# Fitting a Nanobody to a Polar Helical Surface: Replacements in Three Loops

## The chemical problem

The target is a HEPN domain-containing protein from bacteria, and the site considered here lies entirely on its helices. It offers no deep greasy pocket. Glu104, Glu107, Asp108 and Glu115 supply negative charge, Lys14 and Arg25 supply positive charge, and Gln21, His111 and Gln118 offer polar groups. Between them lie smaller or nonpolar residues such as Leu17, Cys110, Ala114 and Ile117. A binder must therefore cover modest nonpolar patches while finding partners for the charged and polar groups around them.

Target sequence: MSQTEIRALLEKAKASLAAAQTLLREGYDDFAASRGYYAMFYVAEALLLALGHSYSKHAAVIAAFGREYAKTGVLDPKFHRLLLDAYRIRNVGDYEIGTPVPKEKAEDICHWAAEFIQAAETYLSKKSSSE

The binder is a nanobody, a single antibody domain that meets its target mainly through three loops, CDR1, CDR2 and CDR3. Its residues are numbered sequentially along the chain shown, not by an antibody numbering scheme.

Starting nanobody: QVQLVESGGGLVQTGGSLRLSCAASGRTPSLYAMGWFRQAPGKEREFVSSINWLNGSTFYANSVKGRFTISRDNAKNTVYLQMNSLKAEDTAVYYCAAAKYYTTSYESESDFAYWGQGTQVTVSS

A model of the two together, with the target as the first chain:
Amino acid sequence: MSQTEIRALLEKAKASLAAAQTLLREGYDDFAASRGYYAMFYVAEALLLALGHSYSKHAAVIAAFGREYAKTGVLDPKFHRLLLDAYRIRNVGDYEIGTPVPKEKAEDICHWAAEFIQAAETYLSKKSSSE
Amino acid sequence: QVQLVESGGGLVQTGGSLRLSCAASGRTPSLYAMGWFRQAPGKEREFVSSINWLNGSTFYANSVKGRFTISRDNAKNTVYLQMNSLKAEDTAVYYCAAAKYYTTSYESESDFAYWGQGTQVTVSS
Repeated sequence: MSQTEIRALLEKAKASLAAAQTLLREGYDDFAASRGYYAMFYVAEALLLALGHSYSKHAAVIAAFGREYAKTGVLDPKFHRLLLDAYRIRNVGDYEIGTPVPKEKAEDICHWAAEFIQAAETYLSKKSSSE
Repeated sequence: QVQLVESGGGLVQTGGSLRLSCAASGRTPSLYAMGWFRQAPGKEREFVSSINWLNGSTFYANSVKGRFTISRDNAKNTVYLQMNSLKAEDTAVYYCAAAKYYTTSYESESDFAYWGQGTQVTVSS
């Protein structure tokens, strides 16, 4: 596995969150929710790559994160629920015209992404130290 | 919308101590950081201290390091500033502030979107 690729995914997660916050400031709440979800998605991908796993589909990434990190208690199980919630909110915004994502929900997703990034960085730094 | 209410200011002699409190209310589950700024008469508002709400990391202005301690009570959405070894130059209105966005540090006035009304701290000799 590549520490460089894991770090790149975490940096992409942070960039996606920064983009989401820019979109929130400009009043593009649906787009902010989408970028916030992708921030969380990249974190899940980085964590799975740390186990030598990668997947091509969003549902597979989410399910594998739940199995490997949430169900086991390696990370707080809330992050699987929040990732699923963000995924569903992003899907509704993409497919249900006329049902905009509320600003407060887009803000929540950005906050969930920040928490997840910090939890993943803490975990990966401890794992790197022990290896 | 977040509302911030400071308390604990007052008059104290040089070398004394005060403890400031700031309670956040409203849409508080999405807080990223809380902190303190101060403004002396005729001066610009300056950073004092802040705490990252997500991981507990703390930041201090050089002028207060070793004398001031920031802490939090997440259950009450309250931040505290313990101010020890107070000096005349600590005399100011102290403002509580809260961040609306994630960033790498919370030391700039532009990092904070919500502000309290301020509480006066006066240090006399």

In the starting model, Arg27, Leu31 and Tyr32 of CDR1 met the stretch from Glu104 to Ala114. Leu54 and Asn55 of CDR2 met the region around Gln118, and Tyr101 and Tyr102 of CDR3 reached Leu17, Gln21 and Arg25, with Tyr102 also touching Ala114 and Gln118. Every structure and every verdict on binding below was computed; none was measured in the laboratory. Each candidate was compared with the current lead, the best design up to that point.

## S30Y

The first candidate carried S30Y in CDR1. In the starting nanobody, Ser30 made only slight contact with the target's Asp108 and His111.

Under S30Y, the interface with the target was predicted to become neither stronger nor weaker, so the starting design remained the current lead. Tyr30 lay against Glu107, Asp108 and His111 and hydrogen-bonded to Asp108. Meanwhile the binder's Arg27 lost its contacts with Glu104 and its salt bridge with Asp108. The new contacts may simply have paid for the lost ones.

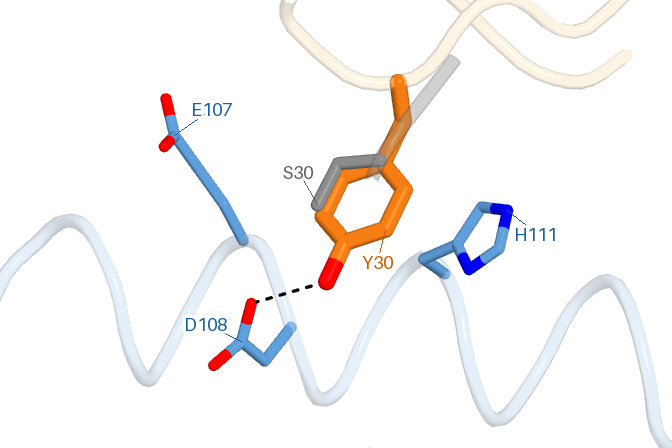
S30Y in close-up, with the old side chain gray, the new one orange and the target's Glu107, Asp108 and His111 blue. In every panel, a dashed line is a polar contact in that particular model; the description keeps to bonds found in a majority of the models.

## K100S

The next replacement, K100S, was in CDR3. Lys100 grazed the target's Glu107 without forming a firm contact.

The K100S variant probably binds the target worse, by this prediction, and the lead was unchanged. Ser100 had no lasting contact with the target, although the binder's Asn52 gained a hydrogen bond to Gln118. A likely reason is the loss of a positive charge close to an acidic residue, where even a loose attraction could help.

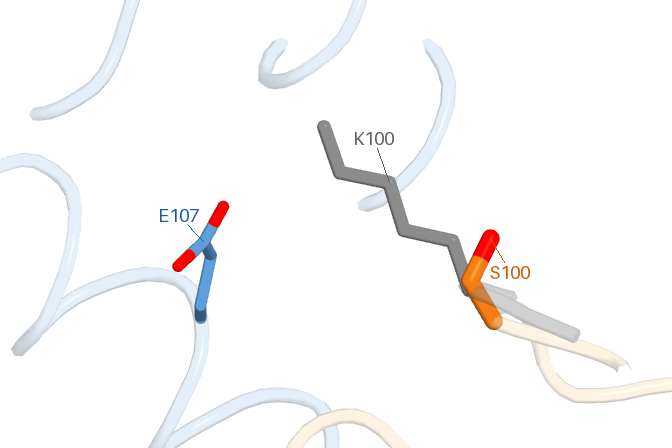
K100S in close-up, shown with the target's Glu107.

## N55L

This candidate replaced a polar CDR2 residue with a nonpolar one, N55L. Asn55 lay against the target's Gln118 and hydrogen-bonded to it.

The affinity of the N55L variant for the target was estimated to be far lower than that of the current lead, which was retained. The model did not settle on a reliable placement for the variant, so no new contacts can be described. Leucine cannot form the side-chain hydrogen bond that asparagine made, which may account for part of the loss.

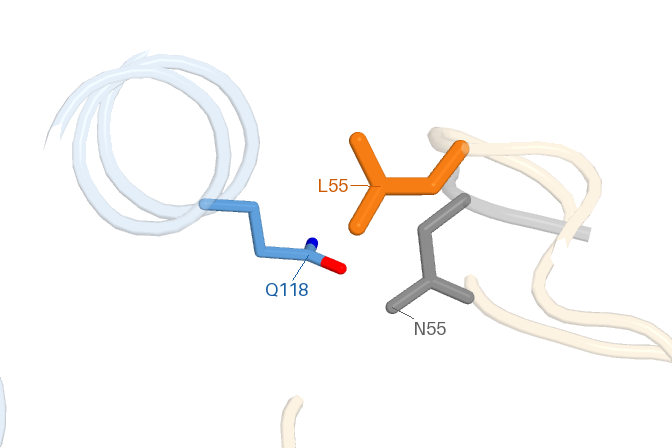
N55L in close-up, shown with the target's Gln118.

## L54F

One position earlier in CDR2, L54F exchanged one nonpolar side chain for a larger, aromatic one. Leu54 rested on the target's Ala114, Glu115 and Gln118.

In this binder, L54F was predicted to boost binding, and it was carried forward into a new current lead. Phe54 kept all three contacts and added His111. Nearby, the hydrogen bond to Gln118 passed from the binder's Asn55 to its Asn52. The likely benefit is the broader nonpolar surface of phenylalanine, which covers more of the helix.

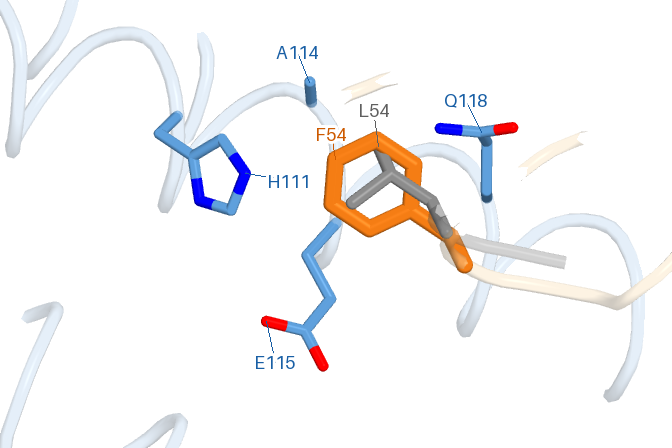
L54F in close-up, shown with the target's His111, Ala114, Glu115 and Gln118.

## Y32W with Y102Q

Two tyrosines changed together here: Y32W in CDR1 and Y102Q in CDR3. The side chain of Tyr32 hydrogen-bonded to the backbone of the target's His111 and covered His111 and Ala114. Tyr102 lay against Leu17, Ala114 and Gln118, while its own backbone hydrogen-bonded to Gln21.

Under Y32W and Y102Q, the interface with the target was predicted to become much weaker, and the Phe54 design stayed in the lead. Neither new residue could be placed dependably. Glutamine lacks the aromatic surface of Tyr102, a plausible source of harm, but the pair does not show how the loss divides between the two positions.

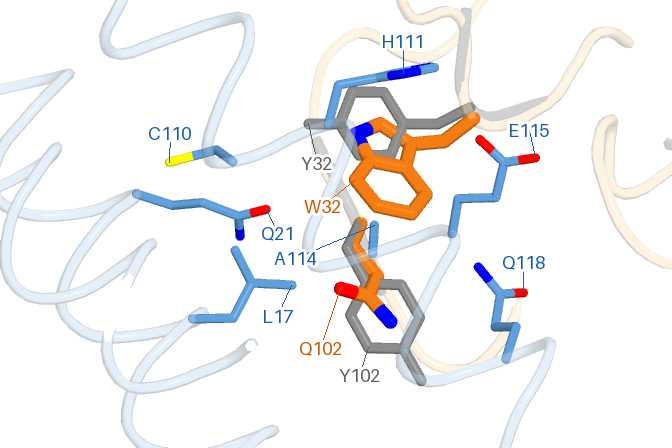
Y32W and Y102Q laid onto the earlier design's pose, near target residues including Leu17, Gln21, His111, Ala114 and Gln118.

## N55G

N55G removed the side chain of Asn55 altogether. In the current lead, that residue only brushed the target's Gln118, since Asn52 now held the hydrogen bond there.

The N55G variant probably binds the target far worse, according to the prediction, and was not carried forward. Gly55 touched Gln118 as lightly as Asn55 had, so the direct contact does not explain the result. The changes lay nearby: Asn52 lost its hydrogen bond to Gln118, and Tyr102 moved from Ala114 and Gln118 towards Gln21. Glycine is unusually flexible, and it may have loosened the arrangement of the loop.

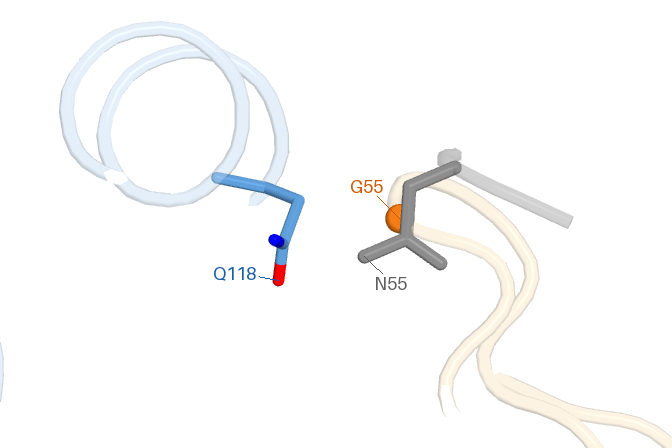
N55G in close-up, shown with the target's Gln118.

## R27E with S30R

This candidate paired R27E with S30R, both in CDR1. Arg27 lay against the target's Glu104 and formed salt bridges with Glu104, Glu107 and Asp108. Ser30 had only a light touch on His111.

The affinity of the paired variant for the target was estimated to be higher than that of the current lead, and both replacements were carried forward. Glu27 had no lasting contact. Arg30 lay against Glu107 and His111 and formed salt bridges with Glu107 and Asp108. The backbone hydrogen bond from Pro29 to His111 and the salt bridge from Lys100 to Glu107 were lost. In effect, the positive charge meeting the acidic patch moved from position 27 to position 30, which may suit the site better, though the pair alone cannot credit either replacement.

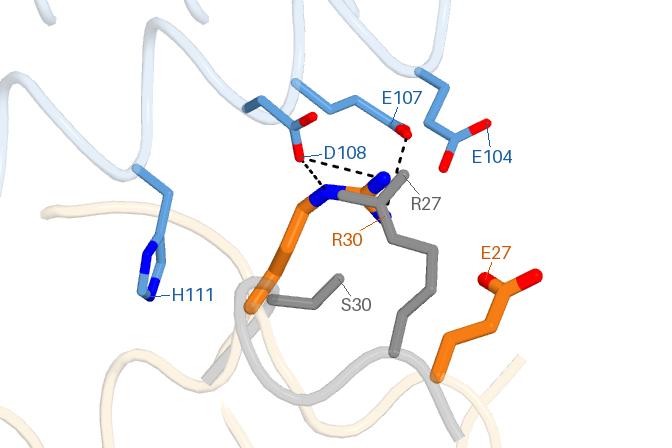
S30R and R27E in close-up, shown with the target's Glu104, Glu107, Asp108 and His111.

## Y101R

In CDR3, Y101R replaced an aromatic residue with a positively charged one. Tyr101 rested on the target's Gln21 and Arg25.

In this binder, Y101R was predicted to reduce binding severely, leaving the lead as it was. The model gave no dependable position for Arg101. The replacement removes an aromatic ring and brings a second positive charge towards Arg25, and repulsion between them is a reasonable suspicion.

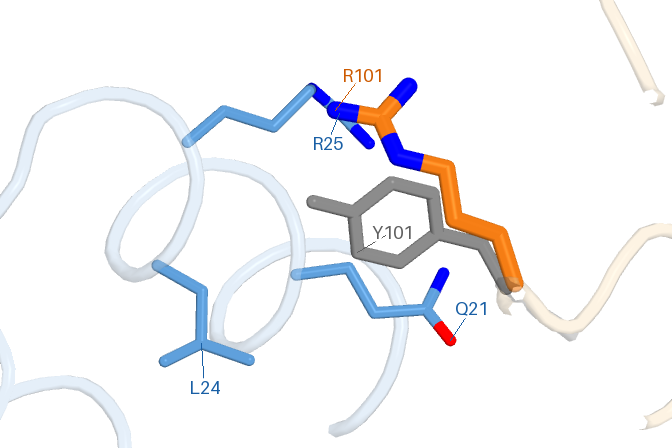
Y101R laid onto the earlier design's pose, near the target's Gln21, Leu24 and Arg25.

## Y101G

At the same position, Y101G took away the side chain that touched Gln21 and Arg25 and put no charge in its place.

Under Y101G, the interface with the target was predicted to become much weaker, so Tyr101 was kept. Again the model reached no trustworthy placement. Because glycine adds no charge, the loss of the aromatic side chain is itself a likely part of the problem.

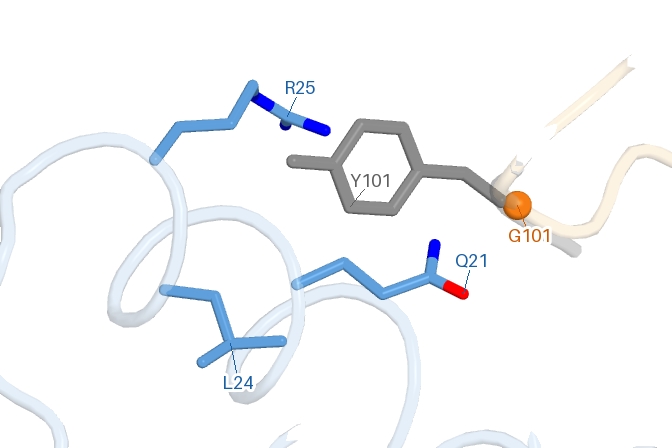
Y101G laid onto the earlier design's pose, near the target's Gln21, Leu24 and Arg25.

## Y32E

Y32E placed an acidic residue in CDR1, where Tyr32 covered the target's His111 and Ala114 and hydrogen-bonded to the backbone of His111.

The Y32E variant probably binds the target far worse, as modelled, and the lead stood. Glu32 did hydrogen-bond to His111, and Lys100 regained its salt bridge with Glu107. However, the backbone hydrogen bond from Leu31 to His111 disappeared, and Phe54 lost contact with His111 and Ala114. Glutamate has no aromatic surface with which to cover this patch, and one polar contact apparently did not compensate.

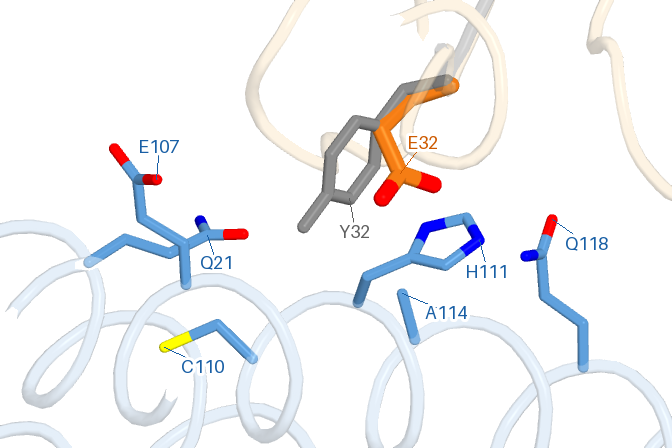
Y32E in close-up, with the target's Glu107, His111, Ala114 and Gln118 among the residues shown.

## R30S

R30S restored the original serine at position 30 while leaving Glu27 in place. Arg30 lay against the target's Glu107 and His111 and held salt bridges to Glu107 and Asp108.

The affinity of the R30S variant for the target was estimated to be lower than that of the current lead, and Arg30 was retained. Ser30 still touched His111, but both salt bridges were gone. Serine's lack of charge is the likely reason, and this single replacement supports a useful role for Arg30 when residue 27 is glutamate.

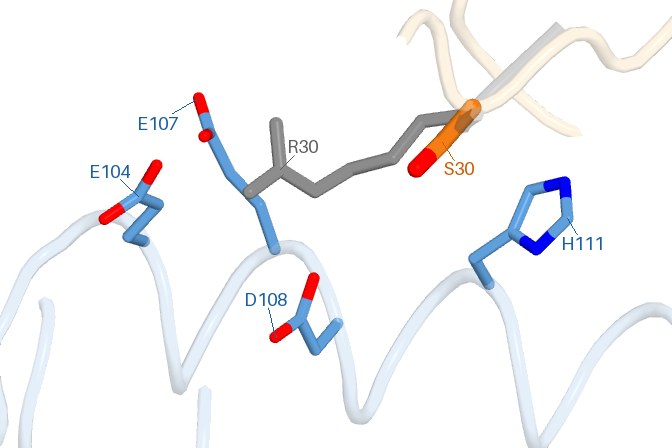
R30S in close-up, shown with the target's Glu104, Glu107, Asp108 and His111.

## Y101F with Y102N

Two neighbouring CDR3 residues changed in this candidate, Y101F and Y102N. Tyr101 covered Gln21 and Arg25 of the target; Tyr102 covered Leu17, Ala114 and Gln118, with a backbone hydrogen bond to Gln21.

In this binder, Y101F and Y102N together were predicted to reduce binding severely, and neither was adopted. No reliable placement emerged for either residue. Phenylalanine keeps the ring at position 101, whereas asparagine gives up the one at 102, so the second change may matter more, but the pair cannot prove it.

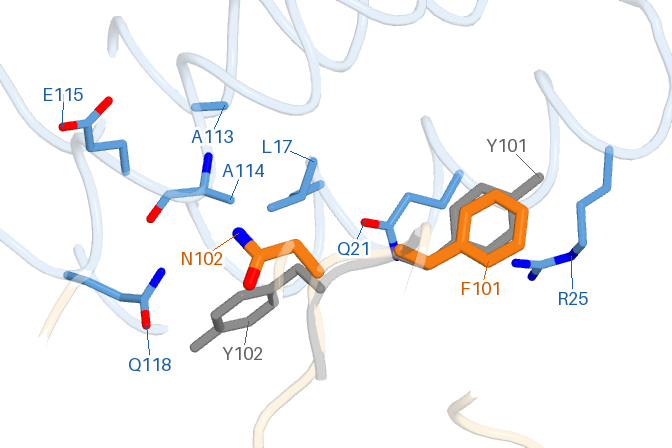
Y102N and Y101F laid onto the earlier design's pose, near target residues including Leu17, Gln21, Arg25, Ala114 and Gln118.

## R30S with F54L

R30S appeared again, now joined by F54L. Arg30 held its salt bridges to Glu107 and Asp108, and Phe54 covered His111, Ala114, Glu115 and Gln118.

Under R30S and F54L, the interface with the target was predicted to become much weaker, and the lead did not change. Ser30 kept only His111, while Leu54 kept Ala114, Glu115 and Gln118 but lost His111. The candidate gave up charge at one position and aromatic surface at the other, a combination that plausibly explains the larger loss than with R30S alone.

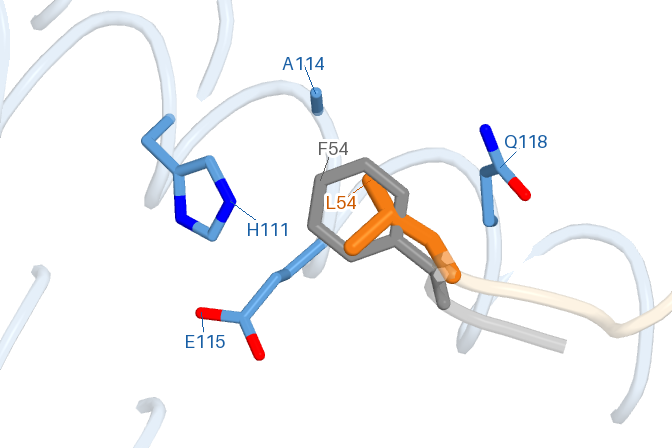
F54L in close-up, shown with the target's His111, Ala114, Glu115 and Gln118.

## Y32D with Y102D

Here aspartate replaced two tyrosines, Y32D in CDR1 and Y102D in CDR3. Tyr32 served His111 and Ala114; Tyr102 served Leu17, Ala114 and Gln118, and its backbone reached Gln21.

The doubly replaced variant probably binds the target far worse, the prediction suggests, and both tyrosines stayed. Neither aspartate had a dependable modelled position. Small, charged side chains are poor substitutes for aromatic ones over Leu17 and Ala114, though the two effects remain tangled.

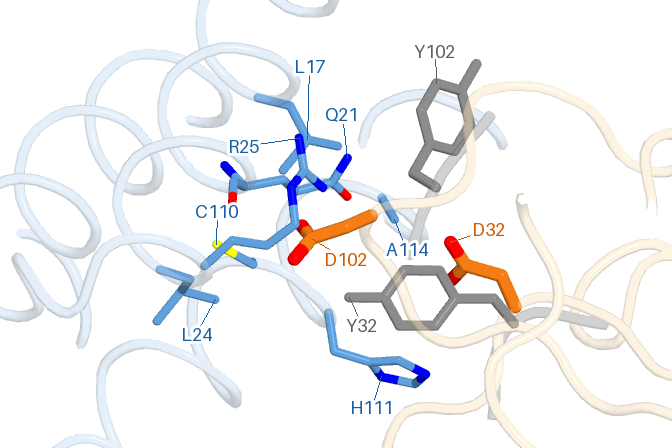
Y102D and Y32D laid onto the earlier design's pose, near target residues including Leu17, Gln21, Arg25, His111 and Ala114.

## N52S

N52S exchanged one small polar CDR2 residue for another. Asn52 hydrogen-bonded to the target's Gln118.

The affinity of the N52S variant for the target was estimated to be lower than that of the current lead, so Asn52 remained. Yet Ser52 also hydrogen-bonded to Gln118, and Asn55 gained a hydrogen bond to the same residue. The listed contacts therefore do not explain the decline.

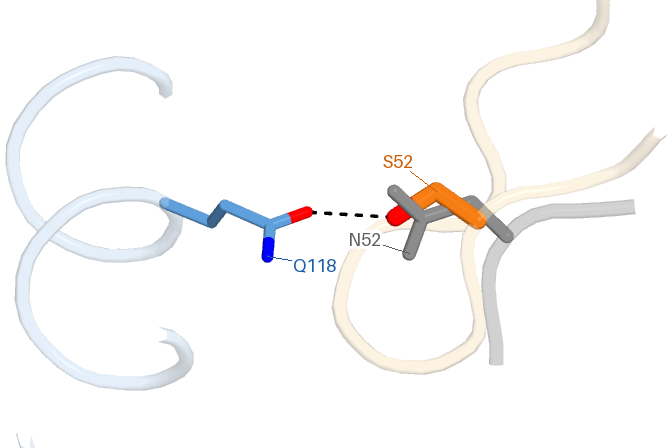
N52S in close-up, shown with the target's Gln118.

## R30K with F54L

This candidate combined R30K, which preserves positive charge, with F54L. Arg30 engaged Glu107, Asp108 and His111; Phe54 covered His111, Ala114, Glu115 and Gln118.

In this binder, R30K and F54L together were predicted to reduce binding severely, and the lead was kept. Lys30 retained the salt bridge with Asp108 and the contact with His111 but lost Glu107. Leu54 still touched all four of its partners. Reaching one acidic residue instead of two may have contributed, but the separate effects are unknown.

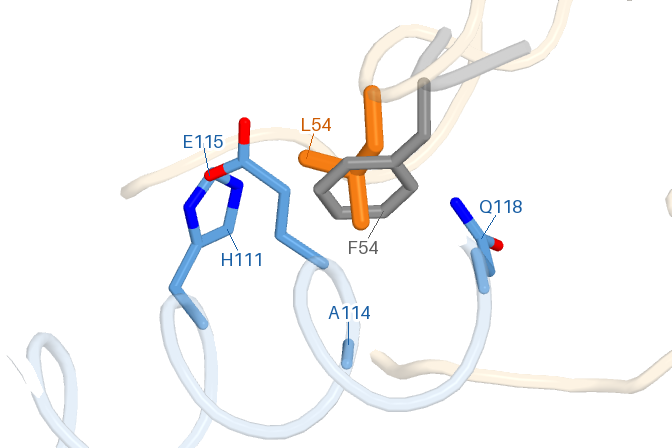
F54L in close-up, shown with the target's His111, Ala114, Glu115 and Gln118.

## Y32H with Y101D

Y32H in CDR1 was joined by Y101D in CDR3. Tyr32 covered His111 and Ala114 and hydrogen-bonded to the backbone of His111, while Tyr101 lay against Gln21 and Arg25.

Under Y32H and Y101D, the interface with the target was predicted to become much weaker, and the lead held. The model could not place either new residue with assurance. Aspartate offers a charge opposite to that of Arg25 but no aromatic surface, and this trade may have been unfavorable; histidine's share cannot be separated.

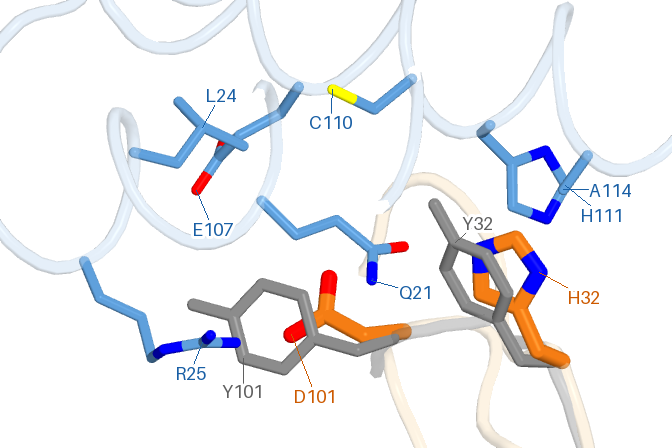
Y32H and Y101D laid onto the earlier design's pose, near target residues including Gln21, Arg25, Glu107, His111 and Ala114.

## P29G with F54L

The last candidate combined P29G in CDR1 with F54L in CDR2. Pro29 touched His111 only lightly, while Phe54 covered His111, Ala114, Glu115 and Gln118.

The P29G and F54L variant probably binds the target worse, on the computed evidence, and was set aside. Gly29 kept the light touch on His111, and Leu54 kept all four contacts. The contacts do not account for the decline, nor does the pair show which replacement caused it.

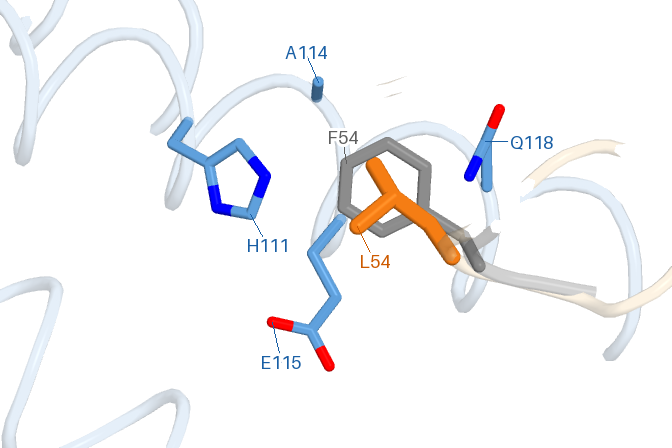
F54L in close-up, shown with the target's His111, Ala114, Glu115 and Gln118.

## The final design

The best design overall was the lead carrying L54F, R27E and S30R. Its binding was predicted to be far better than that of the starting nanobody, and its modelled interface was well defined.

Final nanobody: QVQLVESGGGLVQTGGSLRLSCAASGETPRLYAMGWFRQAPGKEREFVSSINWFNGSTFYANSVKGRFTISRDNAKNTVYLQMNSLKAEDTAVYYCAAAKYYTTSYESESDFAYWGQGTQVTVSS

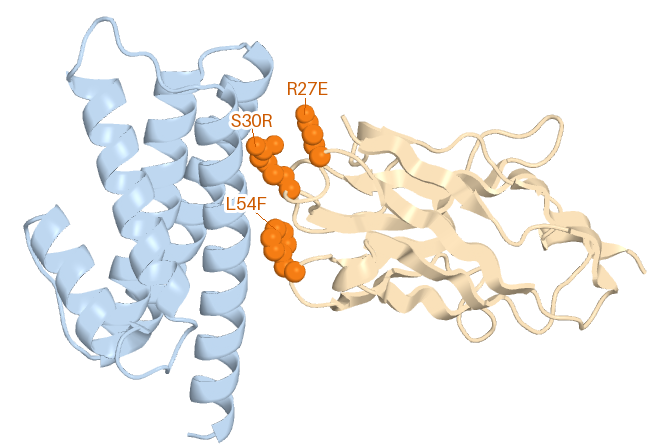
The whole final complex, with the target pale blue, the binder pale orange and the side chains that differ from the start shown as orange spheres.

## What this target wants from a binder

The predictions favor a positive charge in CDR1 facing Glu107 and Asp108. With Glu27 present, arginine at position 30 was preferred to serine; lysine was tested only alongside F54L, so its own merit is unsettled. Tyrosine at position 30 made little difference in the original Arg27 setting.

They also favor aromatic side chains at three tyrosine positions. Tyr32 covers His111 and Ala114, and glutamate was a poor replacement. Tyr101 covers Gln21 and Arg25, and neither arginine nor glycine was tolerated in the models. Tyr102 covers Leu17, Ala114 and Gln118; every change there came with another, so its importance is likely but not isolated.

In CDR2, phenylalanine at position 54 was favored over leucine in the original setting, and later returns to leucine fared worse only in company with other changes. Asparagine is the safer choice at positions 52 and 55 near Gln118, even where the contacts do not show why. Lys100 helped in the starting design, but its salt bridge with Glu107 was absent once Arg30 arrived, so its value in the final design is untested.

What the predictions advise against is stripping aromatic surface from the tyrosines, giving up the positive charge at position 30 when residue 27 is glutamate, and replacing Asn55 with leucine or glycine. A single new polar contact, as Y32E showed, need not repay the loss of a well-covered surface.